# Mutating a minibinder against a nucleotidyltransferase family protein

A tyrosine sits in a loop just past a short strand of the target, a nucleotidyltransferase family protein from Actinomycetota. That tyrosine, the strand and a neighbouring leucine-bearing loop form the site for a 70-residue minibinder.

Target sequence: MRFLTDDFVEFIECCAARDVRFLIVGGYALAAHGYPRATKDLDVWLMIDPENAERVVRALDDFGMGSLGLTAEDFLDPDIVVQLGYPPTRIDLLTSISGVRFDECWSNRVLVDVGEMSVGFISAEDLISNKRAAGGRGTPSSTRVRSAKRPDG

Starting binder: QEIVLDPEETERLFRRVLRAAGVSDEEFSFNDVSGLEGALKWKDGRPWLVVRYRDLKSGKSFINDAPLPQ

Computed backbone of the complex, before any changes:
């Protein structure tokens, strides 16, 4: 998966190592479906579940973010957004996205090789449903940072 | 370890973070949020700003963690 930076791959590895159930959504999911665009944020959609929430907290600690003081209860909140760092390496953790349900998107997920891992991405159809519900944007809207475009080289 | 900020200093420092992230005043307004809380934490020998707030338009709670610019 050549679109992902080392930081993103490392975060995904931390989640996988803790058996976190998650889906990649947003701009990198668009890229995986053949619609590359300049995107600087990795968008990670987390399943709301008590055991998964505990696993997320452990994965964050493994990644070096334990000092945030996040608890499992934070990841049971369907309305939380956690933003780590700055573009071009910002990671956004989401418990909900517009217009779609996690369990249905999980069933429809597309598996993409990322390093040595097989990682679930939102399907093209579910991503279209999400973007339509979000008004043409594929991420949380309220403080969504407009990413700087990646130069071609 | 952790330095809790008053609201004015939280807003001032978060504006620096938002600028470094390329967020315009049109994309984010402090008038659209409630419960703004901020703290500085030292990590890897540098200060990091942790900000929490609720976005009034979406109803979502945000936690932003980023190194202070510079």
């Amino acid at each position: 998966m050549r679109f992902l930076t080392d930081d993103f791959v490392e975060f995904i590895e931390c989640c996988a190592a803790r058996d976190v159930r998650f889906l990649i959504v947003g701009g990198y999911a668009l890229a995986a479906h053949g619609y590359p665009r300049a995107t600087k944020d990795l968008d990670v959609w987390l399943m709301i579940d008590p055991e998964n929430a505990e696993r997320v907290v452990r994965a964050l600690d493994d990644f070096g973010m334990g000092s945030l003081g996040l608890t499992a209860e934070d990841f049971l909140d369907p309305d939380i957004v956690v933003q780590l760092g700055y573009p071009p390496t910002r990671i956004d953790l989401l418990t909900s996205i517009s217009g779609v349900r996690f369990d249905e998107c999980w069933s429809n997920r597309v598996l993409v090789d990322v390093g040595e891992m097989s990682v679930g991405f939102i399907s093209a159809e579910d991503l279209i449903s999400n973007k339509r519900a979000a008004g043409g944007r594929g991420t949380p809207s309220s403080t969504r940072v407009r990413s700087a475009k990646r130069p071609d080289g | 370890q952790e330095i809790v900020l008053d609201p004015e200093e939280t807003e001032r420092l978060f504006r620096r973070v938002l600028r470094a992230a390329g967020v315009s005043d049109e994309e984010f307004s402090f008038n659209d949020v409630s419960g703004l809380e901020g703290a500085l934490k030292w990590k890897d020998g540098r200060p990091w700003l942790v900000v929490r707030y609720r976005d009034l338009k979406s109803g979502k709670s945000f936690i932003n963690d980023a190194p202070l610019p510079q």

All structures and outcomes here are computed rather than measured, with each mutation's effect inferred from a predicted complex.

At the start, the binder's strand 4 pairs with the backbone of target D79 to G85, while its helix 1 rests against target Y86. Every mutation is in the binder, and each design is built on the running best, initially the starting binder.

## Design 1: Y53F and P67S

Y53 in strand 3 grazes target Q83. P67 in strand 4 lies against target Y86 and hydrogen-bonds to it through the backbone. Do Y53F and P67S reduce predicted affinity?

Result: Yes, predicted affinity drops sharply. Neither new residue holds a steady contact, and the binder shifts. Losing the hold on target Y86 is a plausible cause, though Y53's missing hydroxyl may also matter.

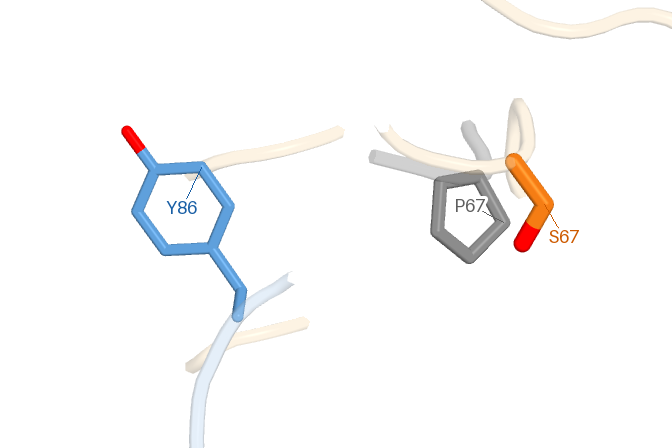
P67S beside target Y86, with the old side chain gray, the new one orange and the target blue. In every panel, a dashed line is a polar contact in that particular model; some don't hold up in repeat predictions, and the text doesn't count them.

## Design 2: R52Q and N64Q

R52 in strand 3 brushes target L68, G69, L70 and D74, and N64 in strand 4 hydrogen-bonds to target Q83. Is the version with R52Q and N64Q predicted to bind better than the running best?

Result: No, it is predicted to be a far poorer binder. It cannot be placed reliably on the target, so there are no new contacts to explain the loss.

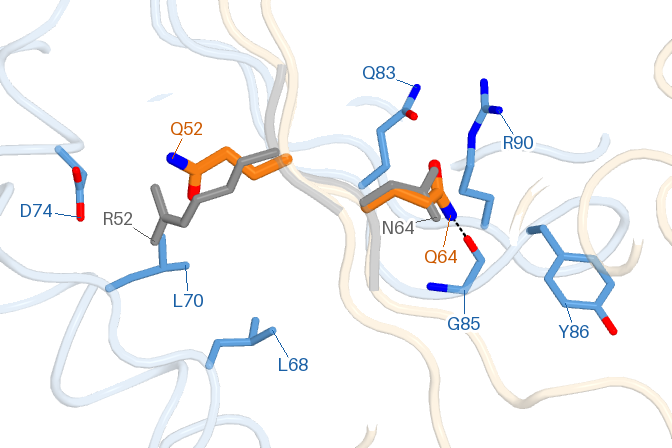
N64Q and R52Q, with target residues including L68, D74 and Q83.

## Design 3: A20Y

A20 in helix 1 touches target Y86. Is A20Y expected to hurt binding?

Result: No, it is predicted to help, and this becomes the running best. Y20 also rests against target Y86, probably offering that ring more surface than alanine's methyl group can.

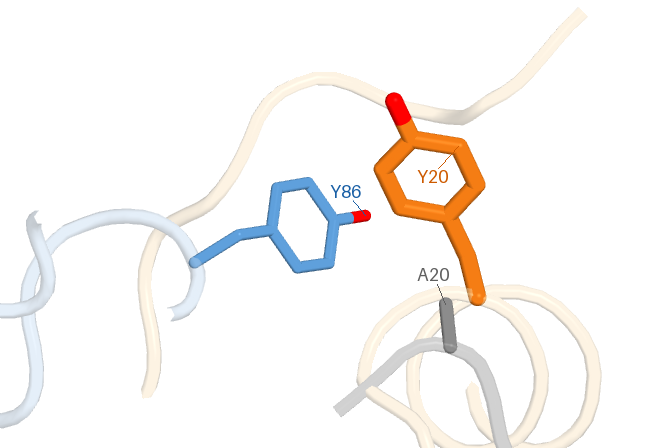
A20Y beside target Y86.

## Design 4: V17W and I63V

V17 in helix 1 touches target Y86. I63 in strand 4 nestles among target L70, I80 and V82, with backbone bonds to target V81 and Q83. Do V17W and I63V enhance predicted binding?

Result: No, predicted binding is greatly diminished. W17 touches target Y86 and V145, while V63 keeps its backbone bonds but loses target I80. The binder shifts, and its A21 leaves target Y86. A crowded helix, thinner packing along the strand, or both could be responsible.

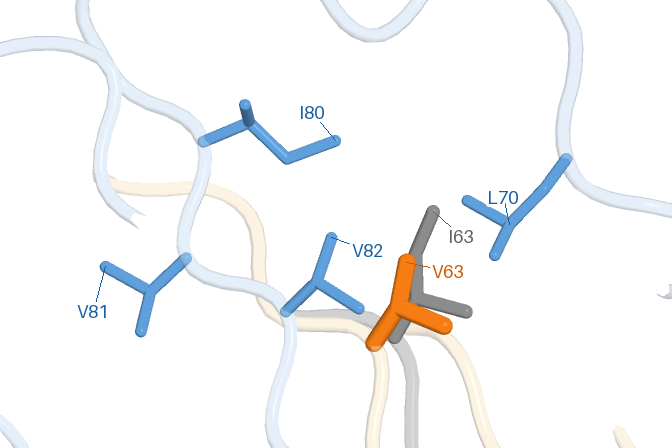
I63V with target L70, I80, V81 and V82.

## Design 5: R52Q

In the running best, R52 forms a salt bridge with target D74 and a hydrogen bond to the backbone of target G69. Is R52Q likely to hurt the interaction?

Result: No, the predicted interaction stays about the same, and R52 remains. Q52 has no lasting contact, so the salt bridge seems dispensable, perhaps because water competes for these charges. This points to N64Q as the likelier problem in design 2, although that design also lacks Y20.

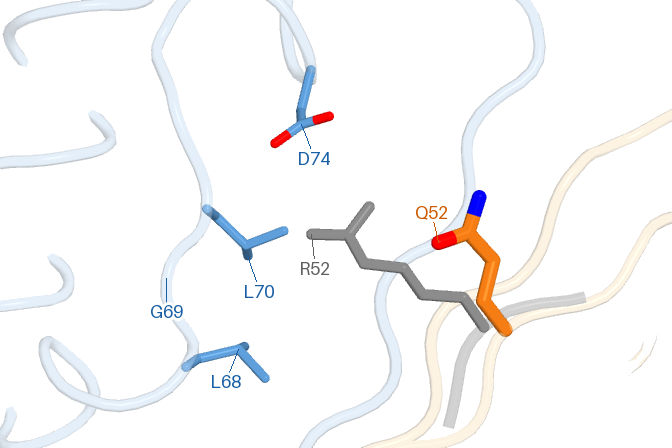
R52Q with target L68, G69, L70 and D74.

## Design 6: A21I and V50Y

A21 in helix 1 meets target Y86, and V50 in strand 3 meets target L68. Does the variant with A21I and V50Y retain less predicted affinity than the running best?

Result: Yes, it is predicted to retain less. Both larger residues keep their partners, but binder N64 loses its hydrogen bond to target Q83. Added bulk at either position may disturb the fit of strand 4.

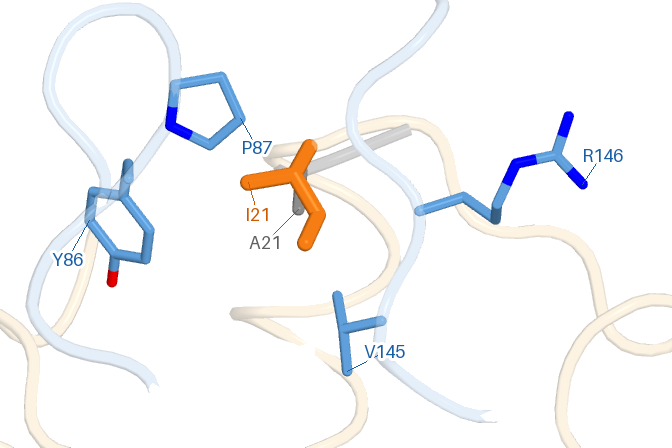
A21I with target Y86, P87, V145 and R146, the old binder laid onto the new pose.

## Design 7: K41N and Y53K

K41 in strand 2 touches target S67 and hydrogen-bonds to its backbone, while Y53 skims target Q83. Do K41N and Y53K reduce predicted affinity?

Result: Yes, predicted affinity falls steeply, and no dependable binding arrangement emerges. Both designs that replace Y53 fare badly, so it may support the binder's own sheet, but neither changes it alone.

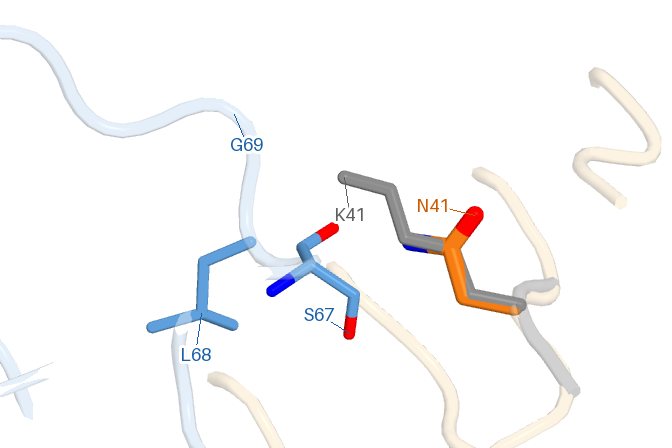
K41N with target S67, L68 and G69, the variant laid onto the earlier design's pose.

## Design 8: V17L and K43Y

V17 sits against target Y86, and K43 in strand 2 hydrogen-bonds to the backbone of target G64. Is the version with V17L and K43Y modelled as a better binder than the running best?

Result: No, it is modelled as a poorer one. L17 still meets target Y86, and Y43 keeps the hydrogen bond while leaning on target G64 and M65. However, binder K41 and V50 lose target S67 and L68, respectively. As in design 4, enlarging V17 is a possible but unproven cause.

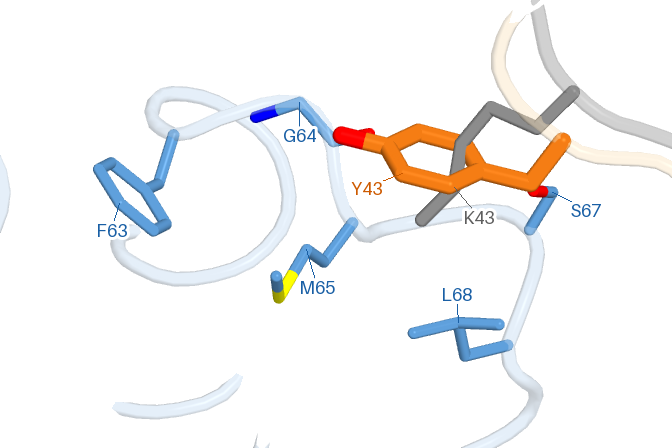
K43Y with target F63, G64, M65, S67 and L68.

## Design 9: V50A

V50 makes a nonpolar contact with target L68. Before V50A goes on an order sheet, is it expected to hurt binding?

Result: Yes, predicted binding suffers. A50 scarcely reaches target L68, which suggests that valine's two extra carbons supply useful hydrophobic packing in this arrangement.

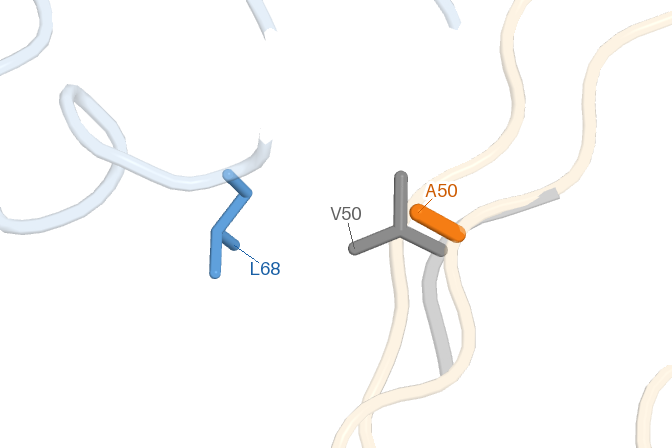
V50A beside target L68.

## Design 10: Y20P and G59A

Y20 lies against target Y86, and G59 in strand 4 is in faint contact with target D79. Is predicted binding enhanced by Y20P and G59A?

Result: No, predicted binding is severely diminished. The binder adopts a different pose, with neither new residue steadily touching the target. Proline removes the aromatic ring and lacks the backbone NH that a helix uses, making it the likelier cause, though G59A may contribute.

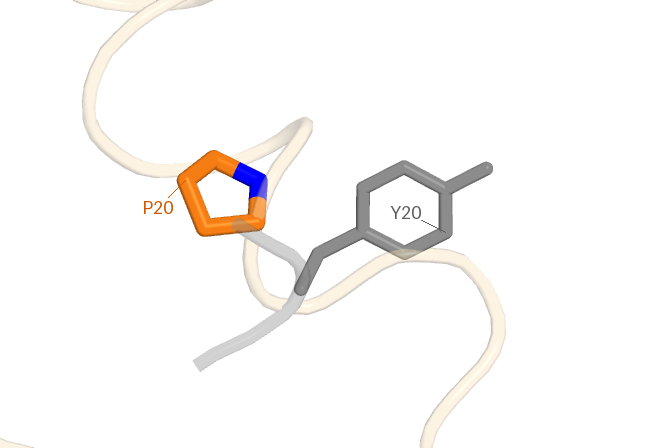
Y20P, with the old binder laid onto the new pose.

## Design 11: P69S

P69, in the loop after strand 4, only brushes target Y86. Is P69S likely to hurt the interaction?

Result: Yes, it is predicted to hurt badly. S69 makes no stable contact, binder K41 loses its bond to target S67, and binder V50 leaves target L68. Proline's slight contact does not explain so large an effect, but its rigidity may steady the binder's tail.

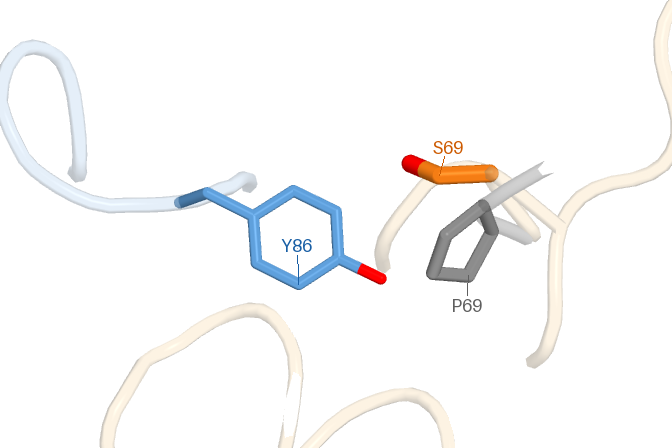
P69S near target Y86.

## Design 12: S61T and P67W

S61 in strand 4 pairs with the backbone of target D79 and V81. P67 holds target Y86 through packing and a backbone hydrogen bond. Does the variant with S61T and P67W retain less predicted affinity than the running best?

Result: No, it is predicted to hold more, and both mutations join Y20 in the running best. T61 keeps the pairing and adds contact with target I80, while W67 preserves both interactions with target Y86. Threonine suits strands and tryptophan offers a broad aromatic face, so either could supply the gain.

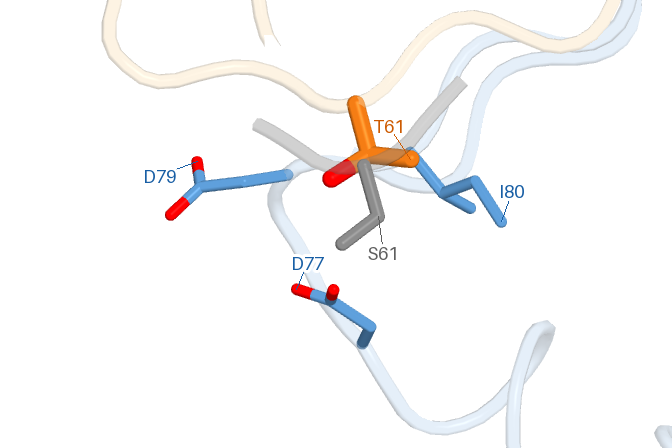
S61T with target D77, D79 and I80.

## Design 13: F28V and R52W

F28, in a loop, has no regular target partner, whereas R52 engages target G69 and D74. Do F28V and R52W reduce predicted affinity?

Result: Yes, predicted affinity decreases. V28 also lacks a partner, and W52 merely grazes target L68. The binder shifts, pulling its T61 from target I80 and its I63 from target L70. Since R52Q is tolerated, tryptophan's bulk or an internal effect of F28V seems a likelier cause than the lost salt bridge.

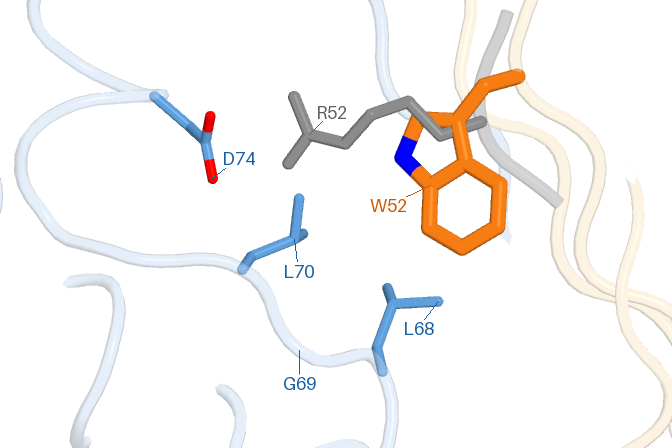
R52W with target L68, G69, L70 and D74.

## Design 14: E2V and V50A

E2 in strand 1 touches target S67, and V50 touches target L68. Is the version with E2V and V50A predicted to bind better than the running best?

Result: No, they are predicted to be on par, and neither mutation is kept. Both positions lose their contacts, but the pose shifts, with binder K41 bonding to the backbone of target L68 and binder K43 reaching target M65. These gains may offset the cost V50A carries in design 9.

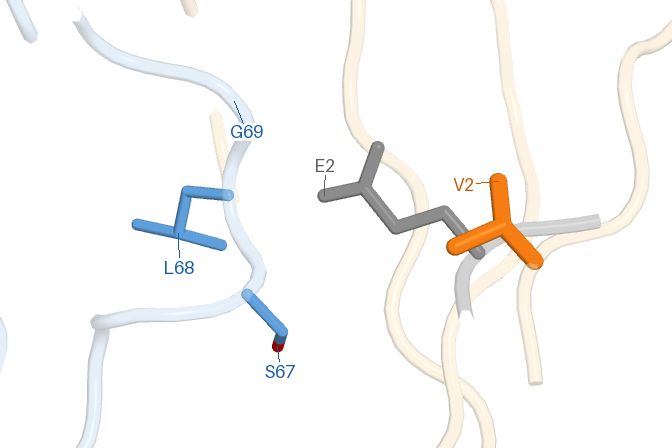
E2V with target S67, L68 and G69.

## Design 15: F62Y and D65A

In strand 4, F62 lies across target V81, Q83 and R144, and D65 pairs with the backbone of target Q83 and G85. Are F62Y and D65A expected to hurt binding?

Result: No, they are predicted to help, and both enter the running best. Y62 keeps target V81 and Q83, and A65 keeps the pairing. As the binder shifts, its W42 backbone bonds to target S67, its K43 meets target M65, and its W48 meets target L68. Removing a charge near these hydrophobic residues may let the sheet settle closer, though F62Y's share cannot be separated.

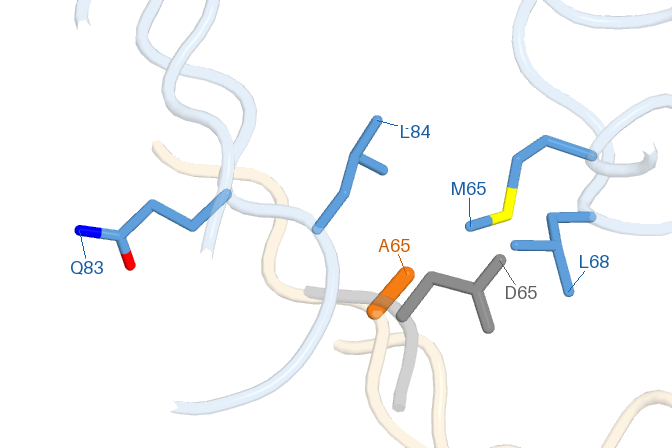
D65A with target M65, L68, Q83 and L84.

## Design 16: W48Y

W48 in strand 3 spans target M65 and L68. Is predicted binding enhanced by W48Y?

Result: No, predicted binding is diminished. Y48 keeps target M65 and hydrogen-bonds to target S67, but gives up target L68, and binder W42 loses its own bond to target S67. The larger indole probably covers this hydrophobic patch better.

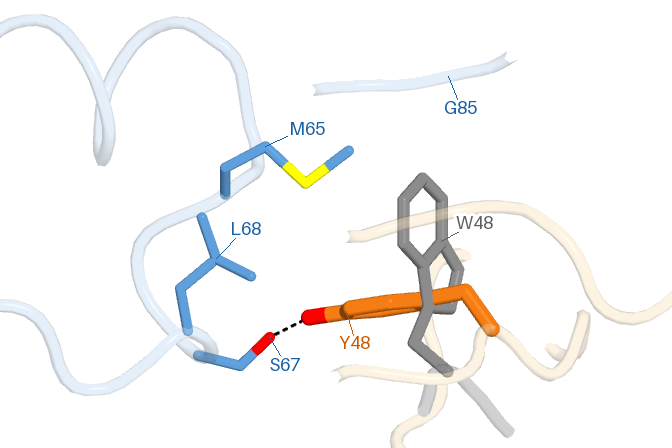
W48Y with target M65, S67, L68 and G85.

## Design 17: K43I and R52K

K43 rests on target G64 and M65, and R52 forms its salt bridge with target D74. Are K43I and R52K likely to hurt the interaction?

Result: No, the predicted interaction is about unchanged, and the running best stands. I43 touches target M65 and L68, and K52 preserves the salt bridge. Isoleucine plausibly substitutes for the nonpolar stem of lysine.

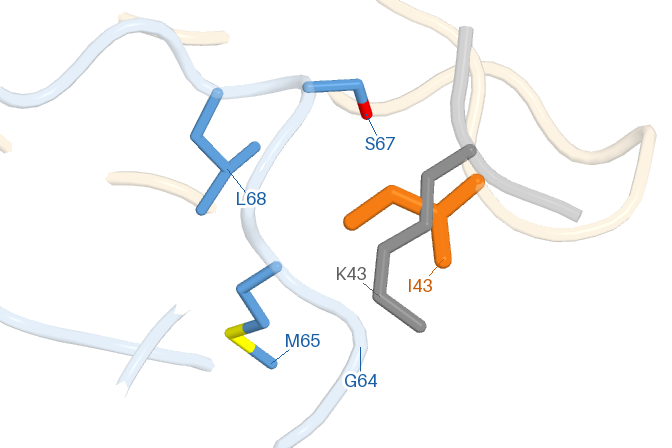
K43I with target G64, M65, S67 and L68.

## Design 18: A65F

A65 bonds, backbone to backbone, with target Q83 and G85. Does the A65F variant retain less predicted affinity than the running best?

Result: Yes, it is predicted to retain less. F65 keeps those bonds and reaches target L68, L70, V82 and L84, yet binder W42, V50 and I63 lose target S67, L68 and D74, respectively. The ring may act as a wedge, gaining contacts at its neighbours' expense.

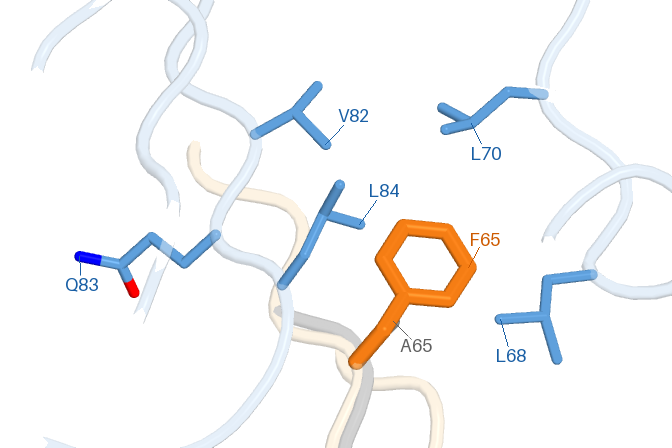
A65F with target L68, L70, V82, Q83 and L84.

## Design 19: E26D and K57R

E26 and K57 sit in binder loops, and neither consistently touches the target. Do E26D and K57R reduce predicted affinity?

Result: No, predicted affinity seems steady, and neither mutation is kept. D26 and R57 preserve the original charges and find no steady target partner, which probably explains why little changes.

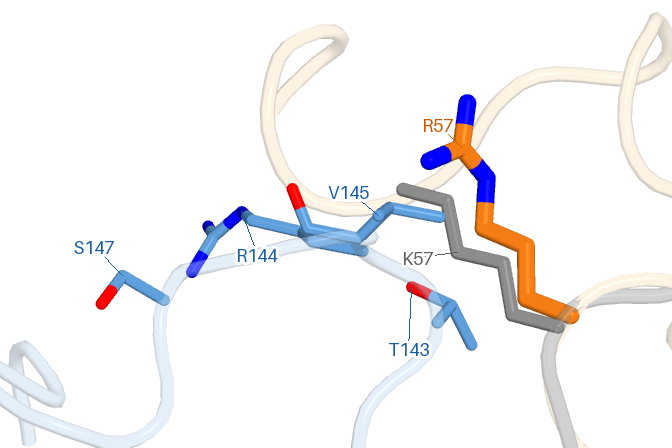
K57R with target T143, R144, V145 and S147.

## The overall best: A20Y, S61T, F62Y, D65A and P67W

Design 15 is the overall best. It is predicted to bind far better than the starting binder, and its interface is modelled with confidence.

Final sequence: QEIVLDPEETERLFRRVLRYAGVSDEEFSFNDVSGLEGALKWKDGRPWLVVRYRDLKSGKTYINAAWLPQ

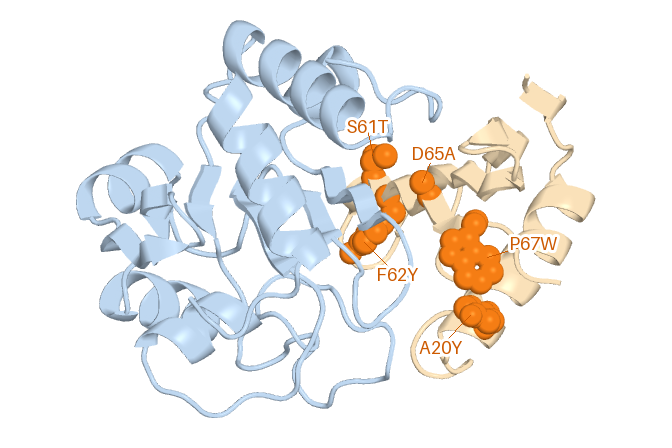
The final complex, with the target pale blue, the binder pale orange and the side chains that differ from the start as orange spheres.

## What this target wants from a binder

The predictions favor a binder strand, positions 61 to 65, paired with the backbone of target D79 to G85. In the best design, branched T61 and I63 meet target I80, with I63 also covering target L70 and V82. Aromatic Y62 lies over target V81, and N64 hydrogen-bonds to target Q83. Binder position 65 seems best small and uncharged.

Around target Y86, the predictions favor an aromatic residue at binder position 20, a gain seen with that mutation alone. Tryptophan at binder position 67 and compact residues at 17 and 21 also fit, though that evidence comes from paired mutations. Over target M65 and L68, they favor broad nonpolar cover from binder W48, helped by V50 in some settings. The salt bridge to target D74 appears optional.

The predictions argue against a bulky ring at binder position 65, a smaller ring at 48, and serine in place of P69, despite its slight contact. Less directly, they also argue against lengthening binder N64, replacing Y53 or putting proline at position 20 of helix 1.